# Mutating a minibinder against CcmA

A phenylalanine is the only aromatic residue in this site on CcmA, a cell shape determination protein from Bacteroidota. It lies among strands that a 78-residue minibinder is modelled to join edge to edge. All structures and binding effects here are computed, not measured in a laboratory.

Target sequence: MAKQNTRTFGETPDQAINILGEGTLIKGDISASSDIRIDGQLVGNLEAKGRVVIGPKGKIDGKVKCNNVEIAGFIKGKVYVDELLNMKASAKIEGDIVAGKLAVEPGATFTGTCAMGAASAPAKEDAKEKTLYNEKN

Starting binder: SPFDAVEAVGNRLVLSKKKLLNAFGISSKYEDNYDVNMKFKIADLTIYLTVKLTDIKSGKVKEKDLILKFKDFFKKNQ

Computed backbone of the complex, before any changes:
Amino acid sequence: MAKQNTRTFGETPDQAINILGEGTLIKGDISASSDIRIDGQLVGNLEAKGRVVIGPKGKIDGKVKCNNVEIAGFIKGKVYVDELLNMKASAKIEGDIVAGKLAVEPGATFTGTCAMGAASAPAKEDAKEKTLYNEKN
Amino acid sequence: SPFDAVEAVGNRLVLSKKKLLNAFGISSKYEDNYDVNMKFKIADLTIYLTVKLTDIKSGKVKEKDLILKFKDFFKKNQ
Repeated sequence: MAKQNTRTFGETPDQAINILGEGTLIKGDISASSDIRIDGQLVGNLEAKGRVVIGPKGKIDGKVKCNNVEIAGFIKGKVYVDELLNMKASAKIEGDIVAGKLAVEPGATFTGTCAMGAASAPAKEDAKEKTLYNEKN
Repeated sequence: SPFDAVEAVGNRLVLSKKKLLNAFGISSKYEDNYDVNMKFKIADLTIYLTVKLTDIKSGKVKEKDLILKFKDFFKKNQ
């Protein structure tokens, strides 16, 4: 299948994916079919089918959509993660999150909201068992 | 207790729908019956969390405020 309307390369040179280097600013939208690392700045939307890594100097103002993300830098806006959103110790996040799971290292900062487990609730391997529903204080 | 609401994995506190339901005394096998929304702030090695649990069928809402200090989860190992 040929690539059509975007400048996405079918083969990233090496490193498996795309890297936005420190000192680079993009205003616009990034769509990646695999993994991407952000060490520079993005004002706009990032969508990746794979993993996103925001380095300590990385900064995003806008929307991020991906399967998994590791954040060591700054995000302001909305973050939609199918599975794991991992906040590293240097992470600073402001805005709204939708994620399957949220992992937080000591040192991270966040202000905003989070919705857990949006659409599909995948592996539910609960055996049927009696449930104790009680109000504990 | 706040220890029911999260899982400590390595040096991280992991929030998930299953664990947050435990804070309300609800078994994780009923996970699909609820929506979990949070308003929270993480600062100074502390997570300040307002968990809003909505029963999808009835629309009933339960809320709980939690304060999770990283030191409380990892100092217990000493």

Binder strand 2 hydrogen-bonds to the backbone of target L102 and V104, and strand 3 to that of F110, G112, C114 and M116. Each trial mutates the parent sequence, the best-ranked binder so far.

## Trial 1: M to W at position 38

Predicted affinity falls sharply with tryptophan. Like the methionine, it bonds to the backbone of target C114 and rests against C114 and M116, and it also reaches L102. However, binder V36 loses its backbone bond to M116, suggesting that the large ring disturbs the strand pairing.

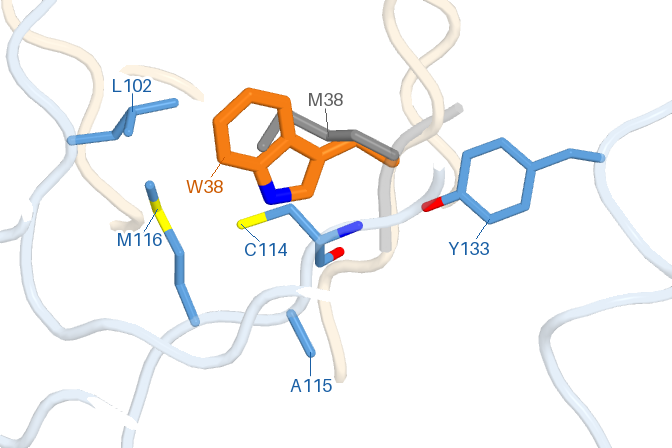
M to W at position 38 near target L102, C114 and M116, with the old side chain gray, the new one orange and target residues blue. The close-ups each come from a single predicted structure, whose polar contacts are dashed; the description keeps to bonds found in a majority of the models.

## Trial 2: L to K at position 13, F to Y at position 24

This pair comes out far behind in the prediction. Binder K13 keeps the leucine's backbone bond to target V104, and neither ring at position 24, in helix 1, steadily touches the target. The contacts explain neither the loss nor which mutation causes it.

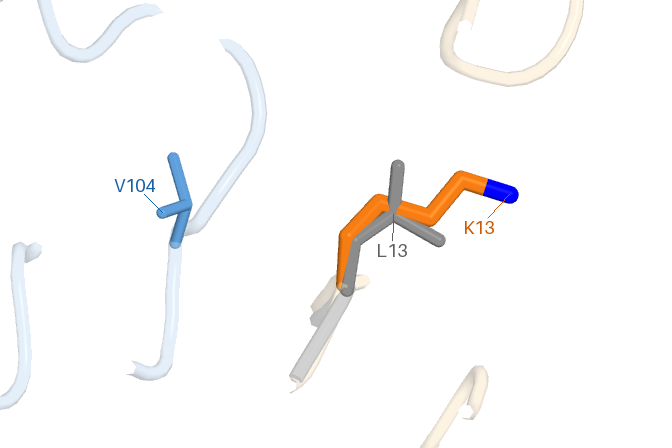
L to K at position 13 beside target V104.

## Trial 3: F to Y at position 40

Tyrosine is greatly inferior by the score. It retains the phenylalanine's backbone bond to target G112 and its contact with L102 and F110, but loses C114. The added hydroxyl probably suits this nonpolar patch poorly.

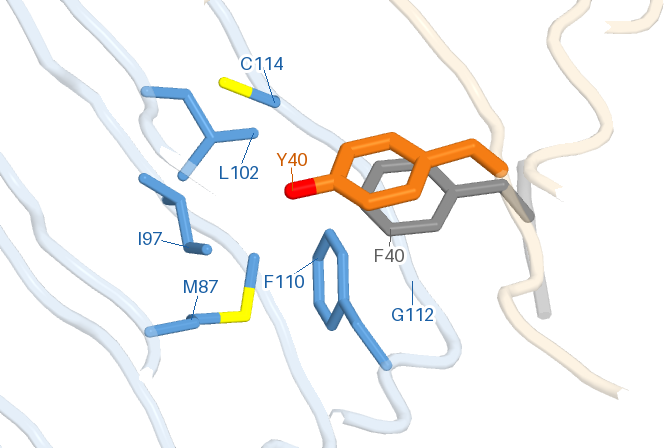
F to Y at position 40 among target L102, F110, G112 and C114.

## Trial 4: M to S at position 38

With serine, predicted affinity rises. The backbone bond to target C114 survives, the methionine's packing on C114 and M116 disappears, and binder N37 now meets A115. A small side chain may let the strands settle together more easily. S38 joins the parent sequence.

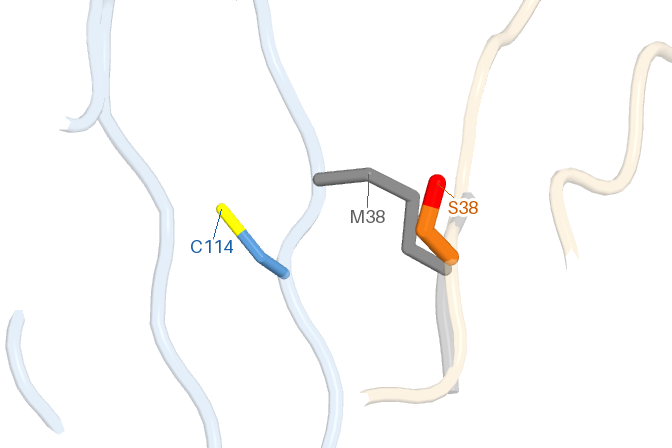
M to S at position 38 beside target C114.

## Trial 5: S to Y at position 38

The tyrosine variant lands far behind in the prediction. It keeps the backbone bond to target C114 and restores packing on C114 and M116. As with tryptophan, the likely problem is bulk where the strands pair.

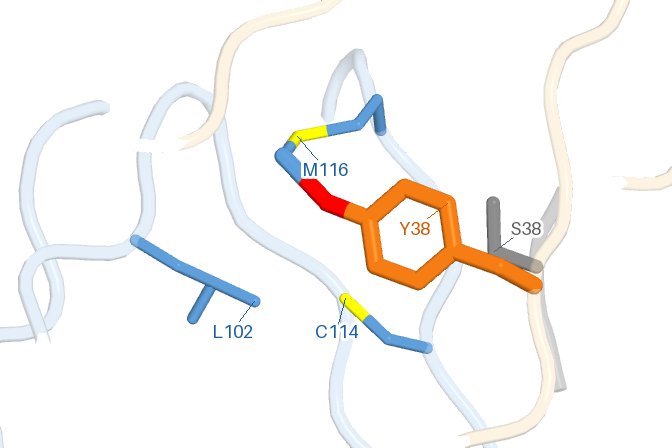
S to Y at position 38 near target L102, C114 and M116.

## Trial 6: F to E at position 40

Glutamate makes predicted affinity fall steeply. The phenylalanine sat against target L102, F110 and C114, whereas this variant cannot be placed reliably. Burying a charge among those nonpolar side chains would plausibly be costly.

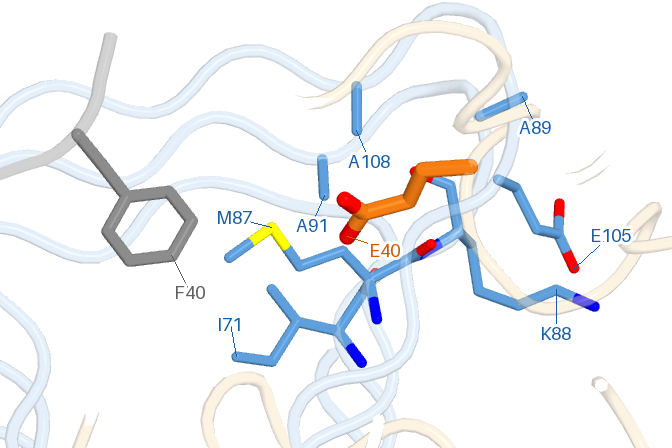
F to E at position 40, laid onto the parent's pose, near target M87, E105 and A108.

## Trial 7: S to Q at position 16

Predicted affinity is about level with glutamine. Both side chains in this binder loop lean on target K101, and although the binder shifts, the longer one brings no evident benefit. The parent keeps serine.

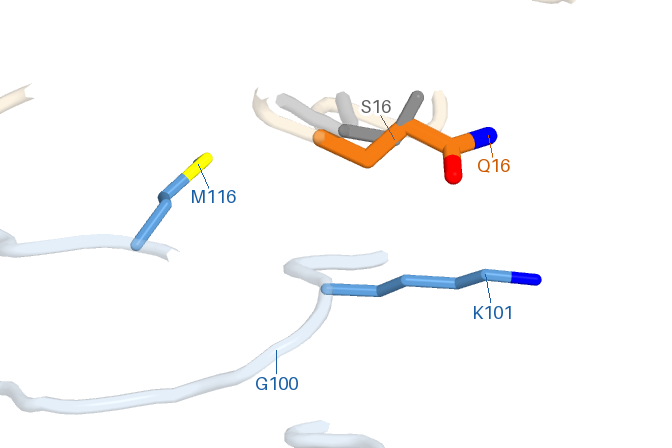
S to Q at position 16 near target G100, K101 and M116.

## Trial 8: N to G at position 37

Glycine is inferior by the score. The asparagine lay against target A115, while glycine only grazes C114 and A115. Losing the side chain removes packing and may also loosen binder strand 3.

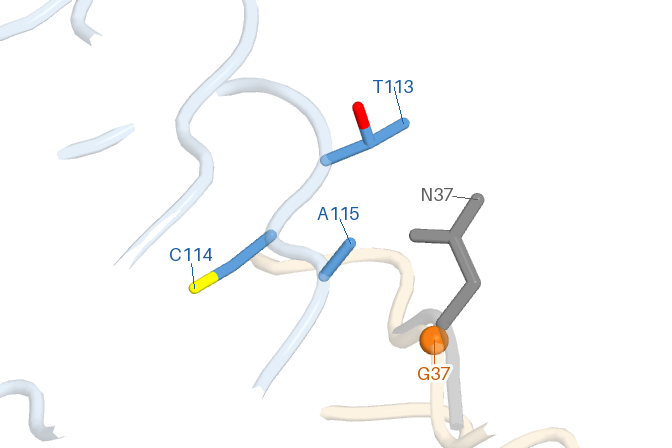
N to G at position 37 opposite target T113, C114 and A115.

## Trial 9: F to W at position 70

Tryptophan roughly ties with the parent in the prediction. From binder helix 2, either ring covers target V104, E105 and P106, though binder I47 now loses contact with V104. There seems to be room for a larger aromatic, but the mutation is not kept.

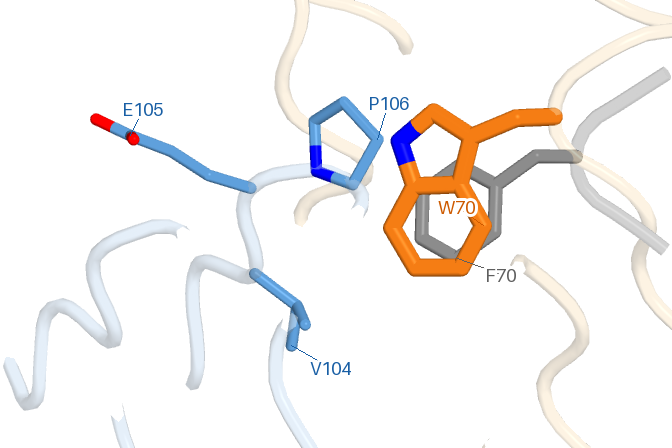
F to W at position 70 against target V104, E105 and P106.

## Trial 10: F to P at position 70

Predicted affinity falls a long way with proline. No trustworthy arrangement of the complex emerges. Proline removes the ring that covered target V104, E105 and P106, and it may also disrupt the binder's helix.

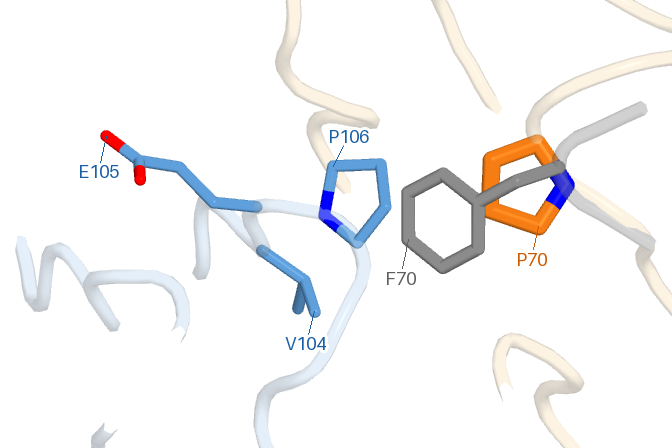
F to P at position 70 near target V104, E105 and P106.

## Trial 11: D to N at position 35

By the score, asparagine makes little difference. Neither residue holds a steady target contact, so the charge appears unimportant here. Binder K17 slips off target M116, and the parent stands.

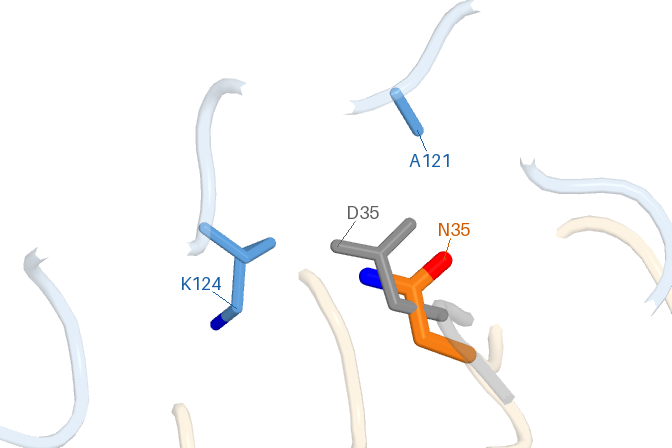
D to N at position 35 with target A121 and K124.

## Trial 12: K to R at position 39

Arginine leaves predicted affinity essentially unchanged. Both positively charged side chains merely brush target G112 and T113. Lysine stays.

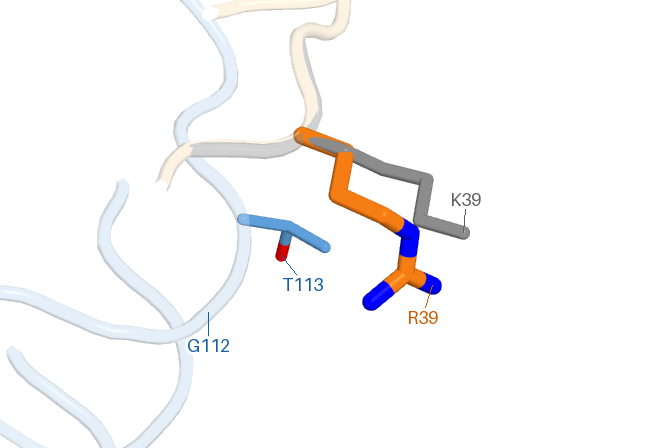
K to R at position 39 near target G112 and T113.

## Trial 13: N to V at position 37, F to M at position 40

Together these mutations come out ahead in the prediction. Binder V37 takes over the contact with target A115, and M40 preserves the packing on L102, F110 and C114 and the backbone bond to G112. Binder V36 gains contact with target M116 as L15 loses it.

Valine generally favors strands, and flexible methionine may fit the nonpolar patch more easily than a ring, but their contributions cannot be separated. Both join S38 in the parent sequence.

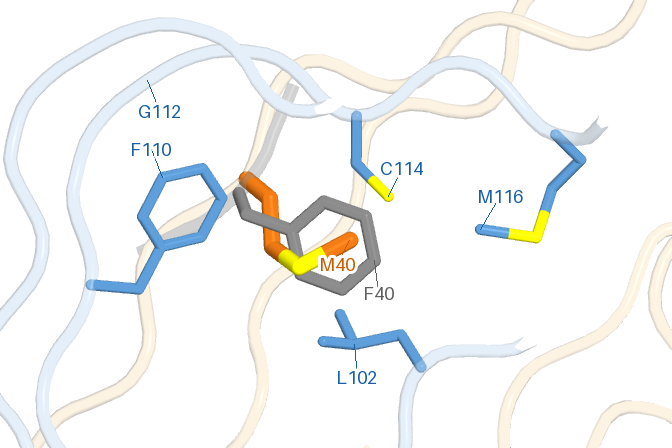
F to M at position 40 among target L102, F110, G112 and C114.

## Trial 14: V to W at position 14, L to F at position 45

Predicted affinity falls with these two aromatics. Binder W14 keeps the valine's contact with target A103 but trades K101 for L84, while F45 adds G107 to the leucine's contact with P106. Binder I42 gains target M87, and V36 loses its packing on M116. The extra bulk may unsettle the fit, though neither mutation is tested alone.

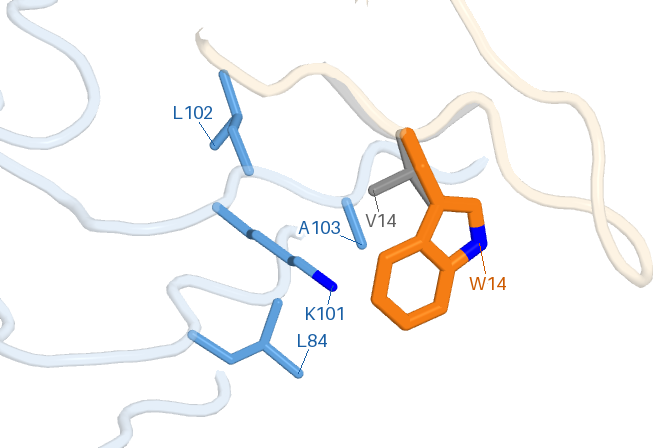
V to W at position 14 near target L84, K101 and A103.

## Trial 15: I to Q at position 42, F to Y at position 70

The combination is far inferior by the score. Binder Q42 keeps the backbone bond to target F110 but exchanges the isoleucine's packing on V104, T109 and F110 for contact with A108 and hydrogen bonds to the E105 and A108 backbone. Binder Y70 bonds to the backbone of target V104 and E105, and still covers E105 and P106, but no longer packs on V104.

Elsewhere, binder L15, V36 and M40 lose packing on target L102, M116 and C114, respectively. The new polar bonds apparently fail to repay the lost nonpolar contact, though the blame cannot be assigned to either mutation.

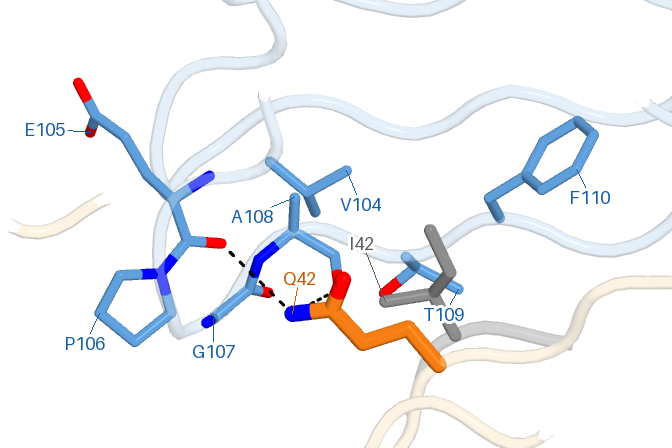
I to Q at position 42 near target V104, E105, A108 and F110.

## Trial 16: I to L at position 42

Leucine sends predicted affinity down sharply. The isoleucine fitted against target V104, T109 and F110, but this variant's placement is uncertain. Since the two residues are isomers, shape probably matters: isoleucine branches next to the backbone, which suits a strand.

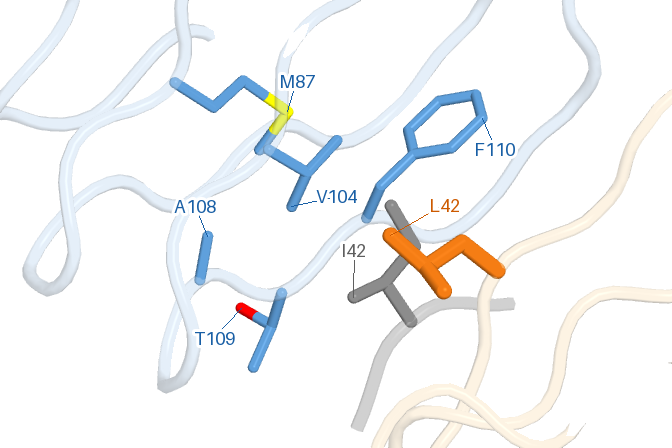
I to L at position 42 near target V104, T109 and F110.

## Trial 17: K to F at position 41

The prediction puts phenylalanine about even with the parent. The lysine only skimmed target F110 and T111, whereas the ring lies against T111. That added contact brings no clear gain and is not carried forward.

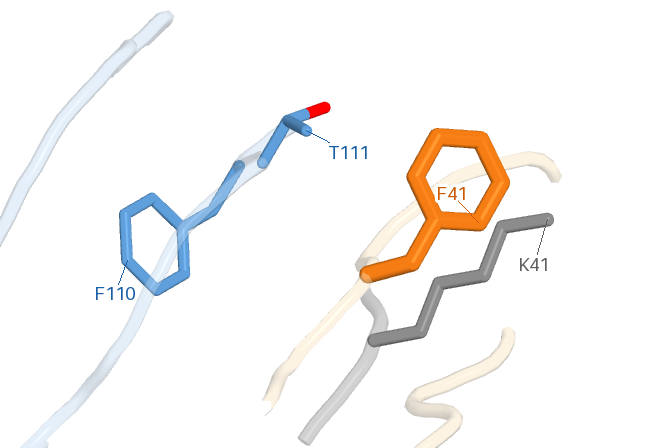
K to F at position 41 beside target F110 and T111.

## Trial 18: K to F at position 17, I to L at position 42

This variant finishes far behind in the prediction. Binder F17 adds target C114 to the lysine's contact with M116, and L42 keeps the isoleucine's contacts while adding A108. However, binder N11, L15 and L20 lose their hold on target P106, L102 and M116, respectively. L42 alone already fares badly, so it is the likelier cause, and F17 does not rescue it.

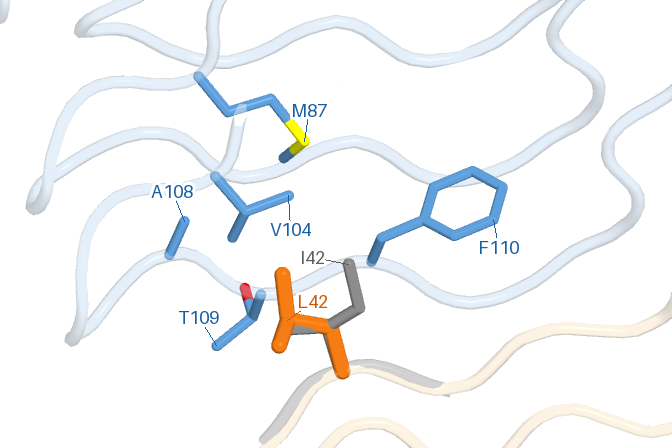
I to L at position 42 near target V104, A108, T109 and F110.

## What the predictions favor

The best design comes from trial 13 and carries V37, S38 and M40. It ranks far above the starting binder, and its interface is modelled with confidence.

Final binder: SPFDAVEAVGNRLVLSKKKLLNAFGISSKYEDNYDVVSKMKIADLTIYLTVKLTDIKSGKVKEKDLILKFKDFFKKNQ

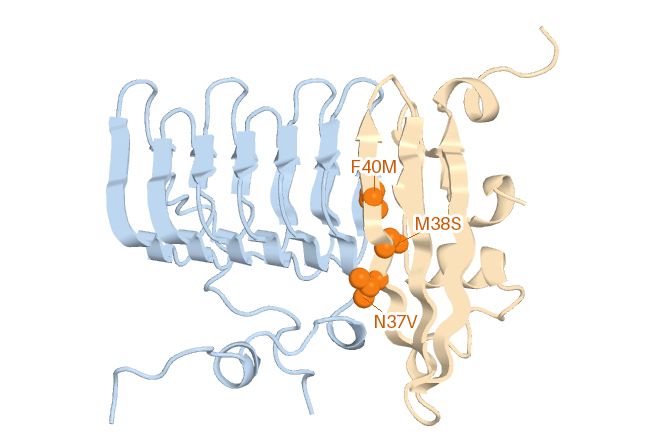
The final complex, with the target pale blue, the binder pale orange and side chains that differ from the start as orange spheres.

The predictions favor a binder that pairs with both target strands: binder L13 and L15 with target V104 and L102, and binder V36, S38, M40 and I42 with target M116, C114, G112 and F110.

Along binder strand 3, they favor a side chain such as valine at 37 against target A115, a small serine at 38, nonpolar methionine at 40 against target L102, F110 and C114, and isoleucine at 42 against target V104 and F110. At binder position 70, phenylalanine or tryptophan covers the target from V104 to P106. The substitutions tried at binder positions 16, 35, 39 and 41 make little difference.

The computed results argue against glycine at 37, aromatics at 38, tyrosine or glutamate at 40, leucine at 42 and proline at 70. Added contacts alone are a poor guide, especially when they come at the expense of strand pairing or existing nonpolar packing.